# Substitutions in a minibinder against a CsgD family regulator

The binder covers a largely helical surface on a DNA-binding CsgD family transcriptional regulator from Mycobacteriales. Leucines and alanine lie there alongside polar and charged side chains.

Target sequence: MTVLPEPTCAFPQPTATPPVSPALDPGLTKREIEVLQRWLTSDSKPVVSAQLRISIGTINTHLTRIRGKYAAIGRPAPTKTSLLARALQDGIIGLDEL

Starting binder, 85 residues: SSNGVSAKILRKFWKIFKNLAKNGLVDEAVLEYIEELIKKNPRAALLAMIEYFVYIMDNPDKLGFDDFAAFMDALDALDDDDDDD

A model of the two together, with the target as the first chain:
Amino acid sequence: MTVLPEPTCAFPQPTATPPVSPALDPGLTKREIEVLQRWLTSDSKPVVSAQLRISIGTINTHLTRIRGKYAAIGRPAPTKTSLLARALQDGIIGLDEL
Amino acid sequence: SSNGVSAKILRKFWKIFKNLAKNGLVDEAVLEYIEELIKKNPRAALLAMIEYFVYIMDNPDKLGFDDFAAFMDALDALDDDDDDD
């Protein structure tokens, strides 16, 4: 168990075995990255729809593909919160953008 | 304050974290530490919670089936209100 004094990770890692390999790339397209970035930094899908000039249904289709790509490499992200965690992990967005 | 989007994200993660602790999935001492860290360095608190969530998502067998499902449901339940309200 690693305890950090200030930032954090006072977590007891329950059986801490950190990933030993570099995080696998889900292979998101440029468009998927754009949709993901805007959705994670926005308050609502209608705002994203207006910004990207695509329907809310199209946003949902992209998000489903993105989640599928993460799941296919063993890094599932089925919810917005889990996608946010993955995007921060992968450097797709920065914490200061939120 | 003027950084409402960050405060909204912090509240979402914190609410999930509290729910996990209520279900026995997070040690009470860890919960108290994160609560105090939110007051002093909310960005560090958010990063710590994110790392914990990523660890669990990458190691679903650490919680057992029912507890992992509860964890994922907690993540999903707070996403149902992602309007700006």
């Amino acid at each position: 168990m690693t305890v950090l004094p200030e930032p954090t990770c006072a977590f007891p890692q329950p059986t801490a075995t950190p990933p030993v390999s570099p995080a696998l790339d889900p292979g998101l397209t440029k468009r998927e990255i754009e949709v993901l970035q805007r959705w994670l930094t926005s308050d609502s899908k209608p705002v994203v729809s207006a910004q990207l000039r695509i329907s809310i249904g199209t946003i949902n289709t992209h998000l489903t593909r993105i989640r599928g790509k993460y799941a296919a490499i063993g890094r599932p992200a089925p919810t917005k919160t889990s996608l946010l965690a993955r995007a921060l992990q992968d450097g797709i967005i920065g914490l200061d953008e939120l | 304050s003027s950084n409402g989007v960050s405060a909204k994200i912090l509240r979402k993660f914190w609410k999930i974290f509290k729910n996990l602790a209520k279900n026995g999935l997070v040690d009470e001492a860890v919960l108290e530490y994160i609560e105090e860290l939110i007051k002093k360095n909310p960005r560090a608190a958010l990063l710590a919670m994110i790392e914990y969530f990523v660890y669990i998502m990458d190691n679903p067998d650490k919680l057992g089936f029912d507890d992992f499902a509860a964890f994922m449901d907690a993540l999903d339940a707070l996403d149902d209100d992602d309007d700006d309200d």

The structures and the direction of every change in binding come from computation, and none has been checked by experiment. Each trial modifies the best design so far, called the parent. Residues belong to the binder unless labelled as the target's.

## Trial 1: V30I and Y33W

V30I and Y33W, in helix 2, leave predicted binding about the same and are not kept. I30 rests against target F11, as valine did. The pose shifts, and W33 meets target L4, replacing the tyrosine's packing against target A10 and hydrogen bond to the backbone of target E6.

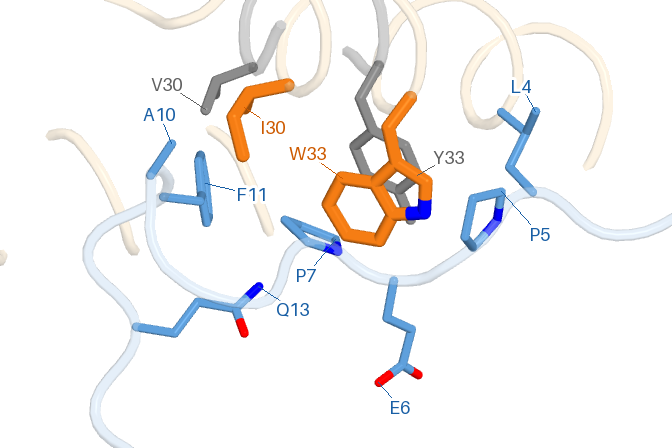
Y33W and V30I, with old side chains gray, new ones orange, and target residues including L4, E6, A10 and F11 blue. Throughout, dashed lines are the polar contacts of just the one model drawn; the description keeps to bonds found in a majority of the models.

## Trial 2: R43I, Y55D and D79M

R43I, Y55D and D79M give a predicted loss, so the parent stays. In the parent, R43 touches target L95, Y55 touches target P14, and D79 hydrogen-bonds to target K80 and T81. Methionine probably cannot reproduce those bonds, but the variant has no reliable pose in which to check.

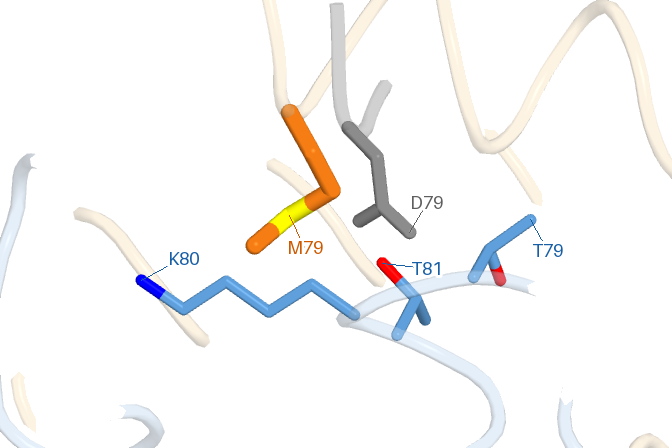
D79M beside target T79, K80 and T81.

## Trial 3: D61K

With D61K, predicted binding is stronger, and this becomes the parent. Neither side chain at this loop position steadily touches the target. The binder shifts, bringing F53 against target T81, S82 and A85, so the charge reversal seems to act indirectly.

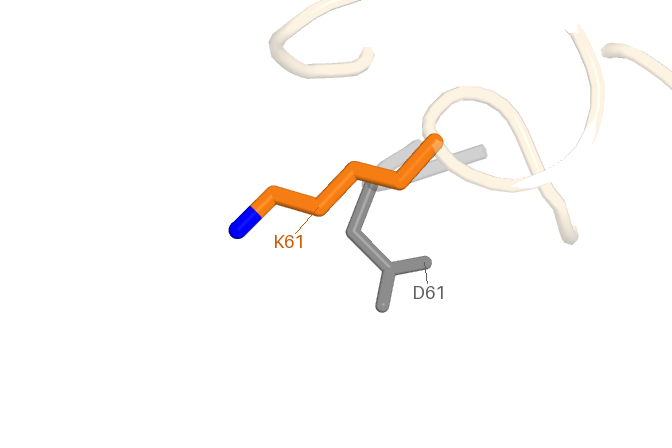
D61K, with no target residue near enough to draw.

## Trial 4: A48F

A48F, in helix 3, makes little difference to predicted binding and is dropped. In a shifted pose, the larger side chain retains target F11 and also reaches target P14. Extra contact does not guarantee a gain.

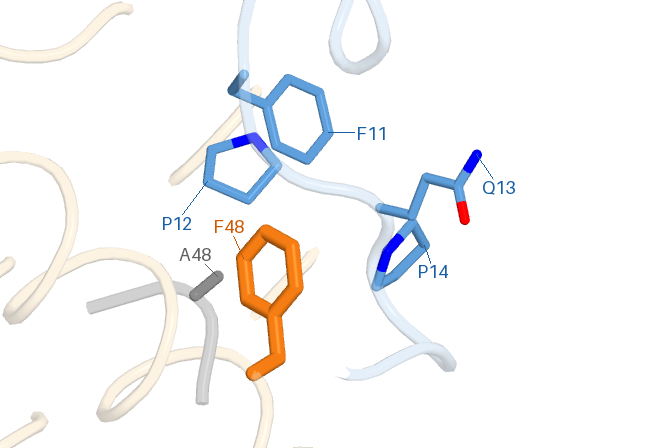
A48F near target F11 through P14.

## Trial 5: K12R, I16V and L75M

Predicted binding is weaker with K12R, I16V and L75M, and the parent stands. Where lysine grazed target T81, R12 forms a salt bridge with target D43 but approaches the like charge of target K80. V16 retains contact with target T81. As the pose moves, M75 gains target T81 and S82 while F53 loses them. Any of these changes could contribute.

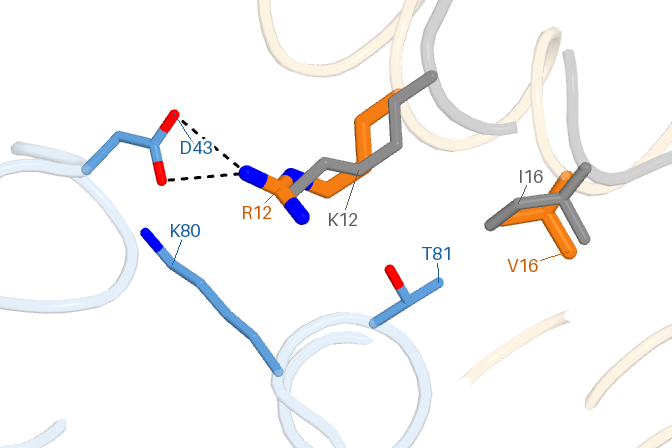
K12R and I16V with target D43, K80 and T81.

## Trial 6: S6L and L75M

S6L and L75M bring a predicted gain, and both carry forward. In helix 1, L6 touches target L98 as serine did, but offers a nonpolar partner. Position 75 has no stable contact before or after. The pose adjusts so that R43 hydrogen-bonds to the backbone of target L95 and L98, and V54 meets target Q89. The leucine pairing may help, although its effect is not isolated.

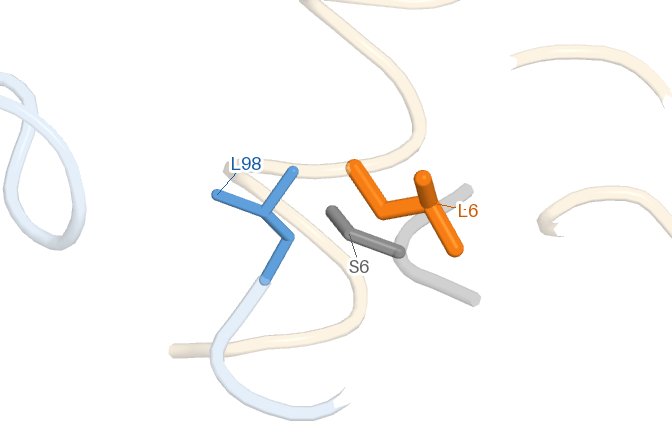
S6L next to target L98.

## Trial 7: K12R and D27S

K12R with D27S leaves predicted binding essentially level, and neither is retained. R12 sits more fully against target T81 than lysine did, and S27 newly brushes target T2. Meanwhile D83, in the acidic tail, loses its salt bridge with target K45, possibly offsetting those additions.

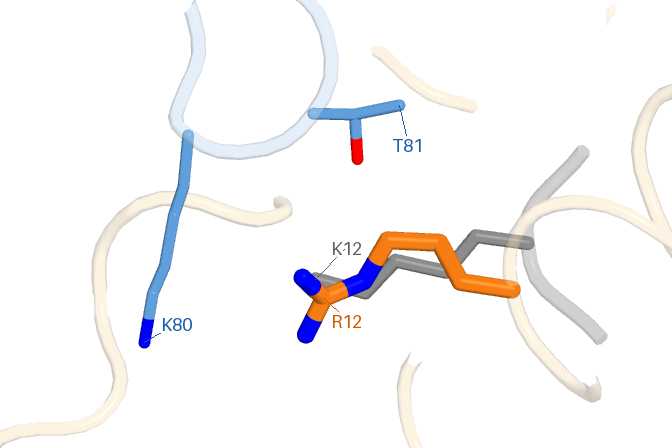
K12R near target K80 and T81.

## Trial 8: K12R

K12R alone produces no clear predicted change, so lysine stays. Arginine both packs against and hydrogen-bonds to target T81. The shifted pose brings F13 to target L84 and F68 to target P76, but separates D83 from target W39 and K45. The exchanges appear to balance.

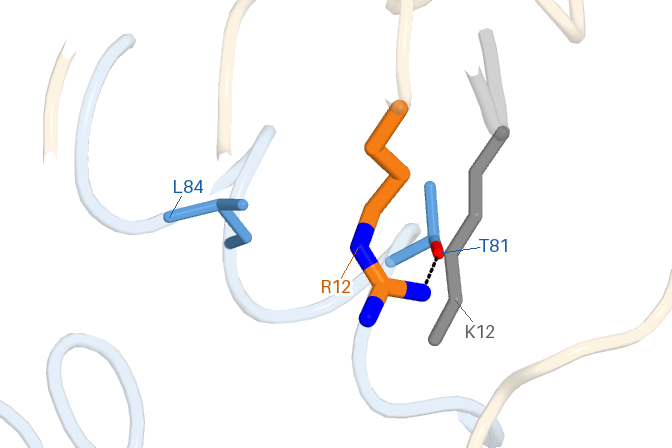
K12R with target T81 and L84.

## Trial 9: Y55F and F68D

A predicted loss follows Y55F and F68D, which are discarded. Position 55 makes no lasting contact with either ring. In helix 4, F68 lay against target P78 and S82, whereas D68 holds neither in the altered pose. Losing that aromatic packing is the likelier cause, though the substitutions are not tested separately.

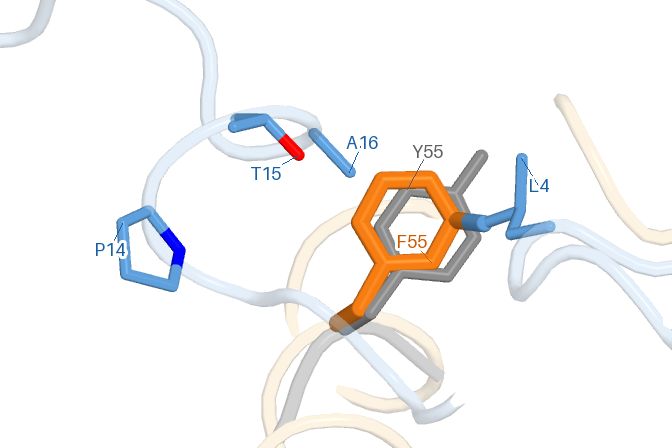
Y55F with target L4, P14, T15 and A16.

## Trial 10: A29G

Predicted binding holds about steady with A29G, and the parent is unchanged. This helix 2 position has no persistent contact either way. The pose moves and D83 stops packing against target W39 and K45, at no evident cost.

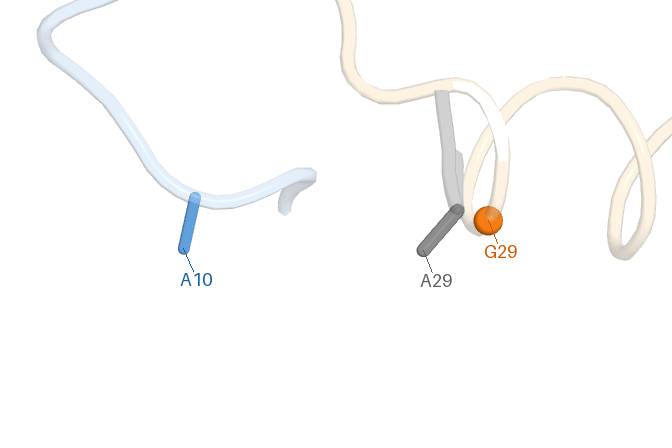
A29G near target A10.

## Trial 11: L25M and L46N

L25M and L46N cause a large predicted loss and are rejected. Loop position 25 has no stable contact in either design. L46, in helix 3, rested on target L95, which asparagine only grazes. The binder shifts, and R43 loses its hydrogen bonds to the target backbone. A polar amide probably suits this hydrophobic spot poorly, although L25M may contribute.

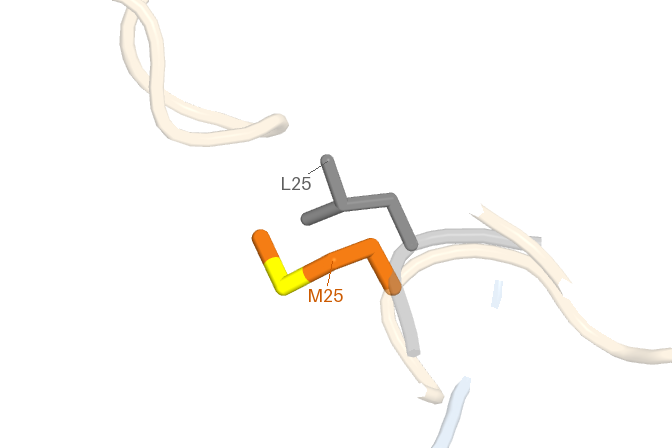
L25M, with the old binder overlaid on the new pose and no target residue close enough to show.

## Trial 12: E51A

E51A is roughly neutral for predicted binding and is not adopted. Neither residue at this helix 3 position engages the target consistently. As the pose changes, F13 gains target L84 while D83 releases target W39 and K45.

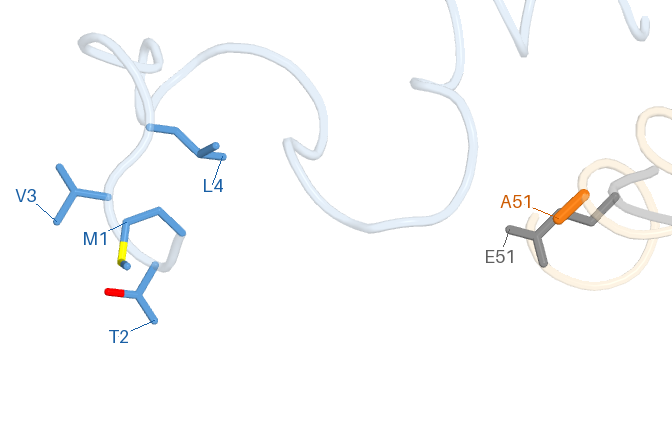
E51A with target M1 through L4.

## Trial 13: I9M, A48L and V54L

Together, I9M, A48L and V54L make predicted binding stronger, giving a new parent. M9 keeps target L84 and trades target L98 for target K80. L48 lacks alanine's faint contact with target F11, while L54 preserves packing against target A85 and Q89. Elsewhere I50 gains target L84, F53 loses target A85, and the D83 salt bridge disappears. Longer side chains at 9 and 54 may fit the surface better, but the credit belongs to the set.

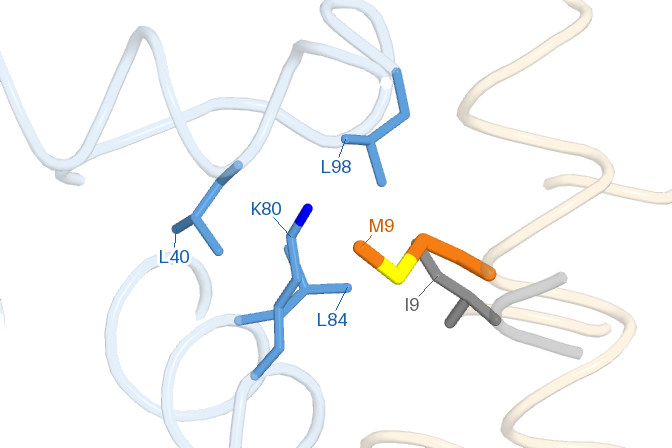
I9M among target L40, K80, L84 and L98.

## Trial 14: L48I

L48I has no appreciable effect on predicted binding, so leucine remains. Leucine has no stable partner and isoleucine only skims target P14, suggesting a peripheral position.

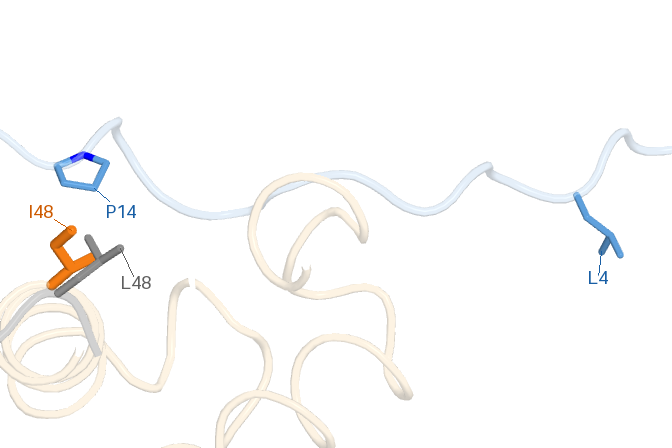
L48I with target L4 and P14.

## Trial 15: L6W

L6W weakens predicted binding and is set aside. Tryptophan presses against target L98, which the parent's leucine touches lightly, and D58 gains a hydrogen bond to target Q89. However, R43 loses its bond to the backbone of target L98, I50 loses target L84, and F53 loses target T81. The bulky ring seems to gain local contact at the expense of the wider interface.

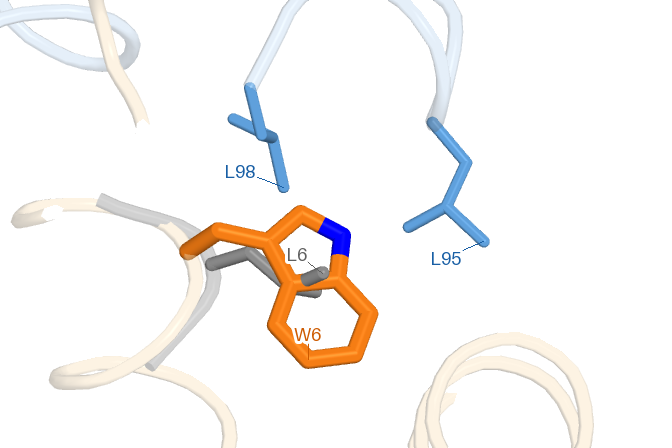
L6W beside target L95 and L98.

## Trial 16: V30T, L46E and Y55I

Predicted binding is far weaker with V30T, L46E and Y55I, and none is kept. Position 30 still lacks a steady partner, and I55 settles against target P12, which tyrosine only brushed. E46 loses leucine's contact with target L95, and the shifting pose moves V5 off target T41 and S42. Both polar replacements of L46 accompany large predicted losses, suggesting a need for hydrophobic packing there, though neither is tested alone.

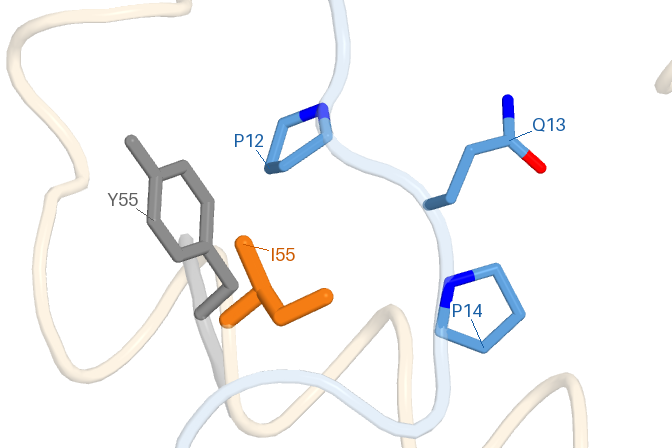
Y55I near target P12, Q13 and P14, with the old binder overlaid on the new pose.

## Trial 17: D84N

D84N yields a predicted gain and is kept. D84 lay against target S44 and K45, hydrogen-bonding to the latter's backbone, whereas N84 has no lasting contact. D81 now forms a salt bridge with target K45. Removing one negative charge may let the acidic tail settle more favorably.

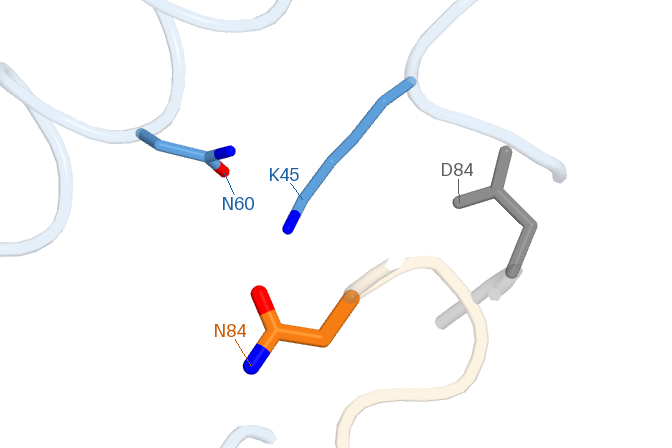
D84N with target K45 and N60, the old binder overlaid on the new pose.

## The final design

The best design overall: SSNGVLAKMLRKFWKIFKNLAKNGLVDEAVLEYIEELIKKNPRAALLLMIEYFLYIMDNPKKLGFDDFAAFMDAMDALDDDDDND

It carries S6L, I9M, A48L, V54L, D61K, L75M and D84N. Its predicted binding is far stronger than the starting binder's, and its interface is modelled with confidence.

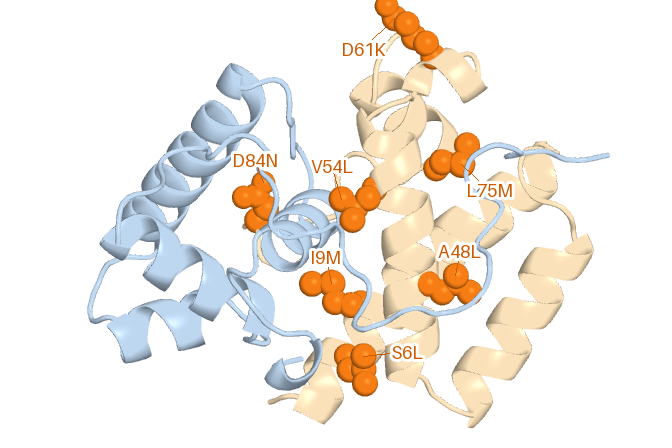
The final complex, with the target pale blue, the binder pale orange, and side chains that differ from the start as orange spheres.

## What this target wants from a binder

The predictions favor a hydrophobic face on helix 3. L46 and L47 cover target L95, and I50 covers target L84, A85 and L88. F53, L54 and M57 extend that face across target T81, S82, A85, R86 and Q89. Helix 1 adds medium-sized nonpolar side chains, with L6 at target L98 and M9 at target K80 and L84. Helix 4 places aromatic F68 against target P78 and S82.

Polar contacts surround this core in the model. R43 donates hydrogen bonds to the backbone of target L95 and L98, and D80 accepts them from target K80 and T81. Acidic D58 and D81 pair with target R86 and K45, respectively.

The predictions disfavor tryptophan at position 6. Less directly, because the evidence comes from combined substitutions, they argue against aspartate at 68 and especially against polar or charged residues at 46. Overall, they favor preserving the nonpolar core and its surrounding polar contacts over adding local contact at their expense.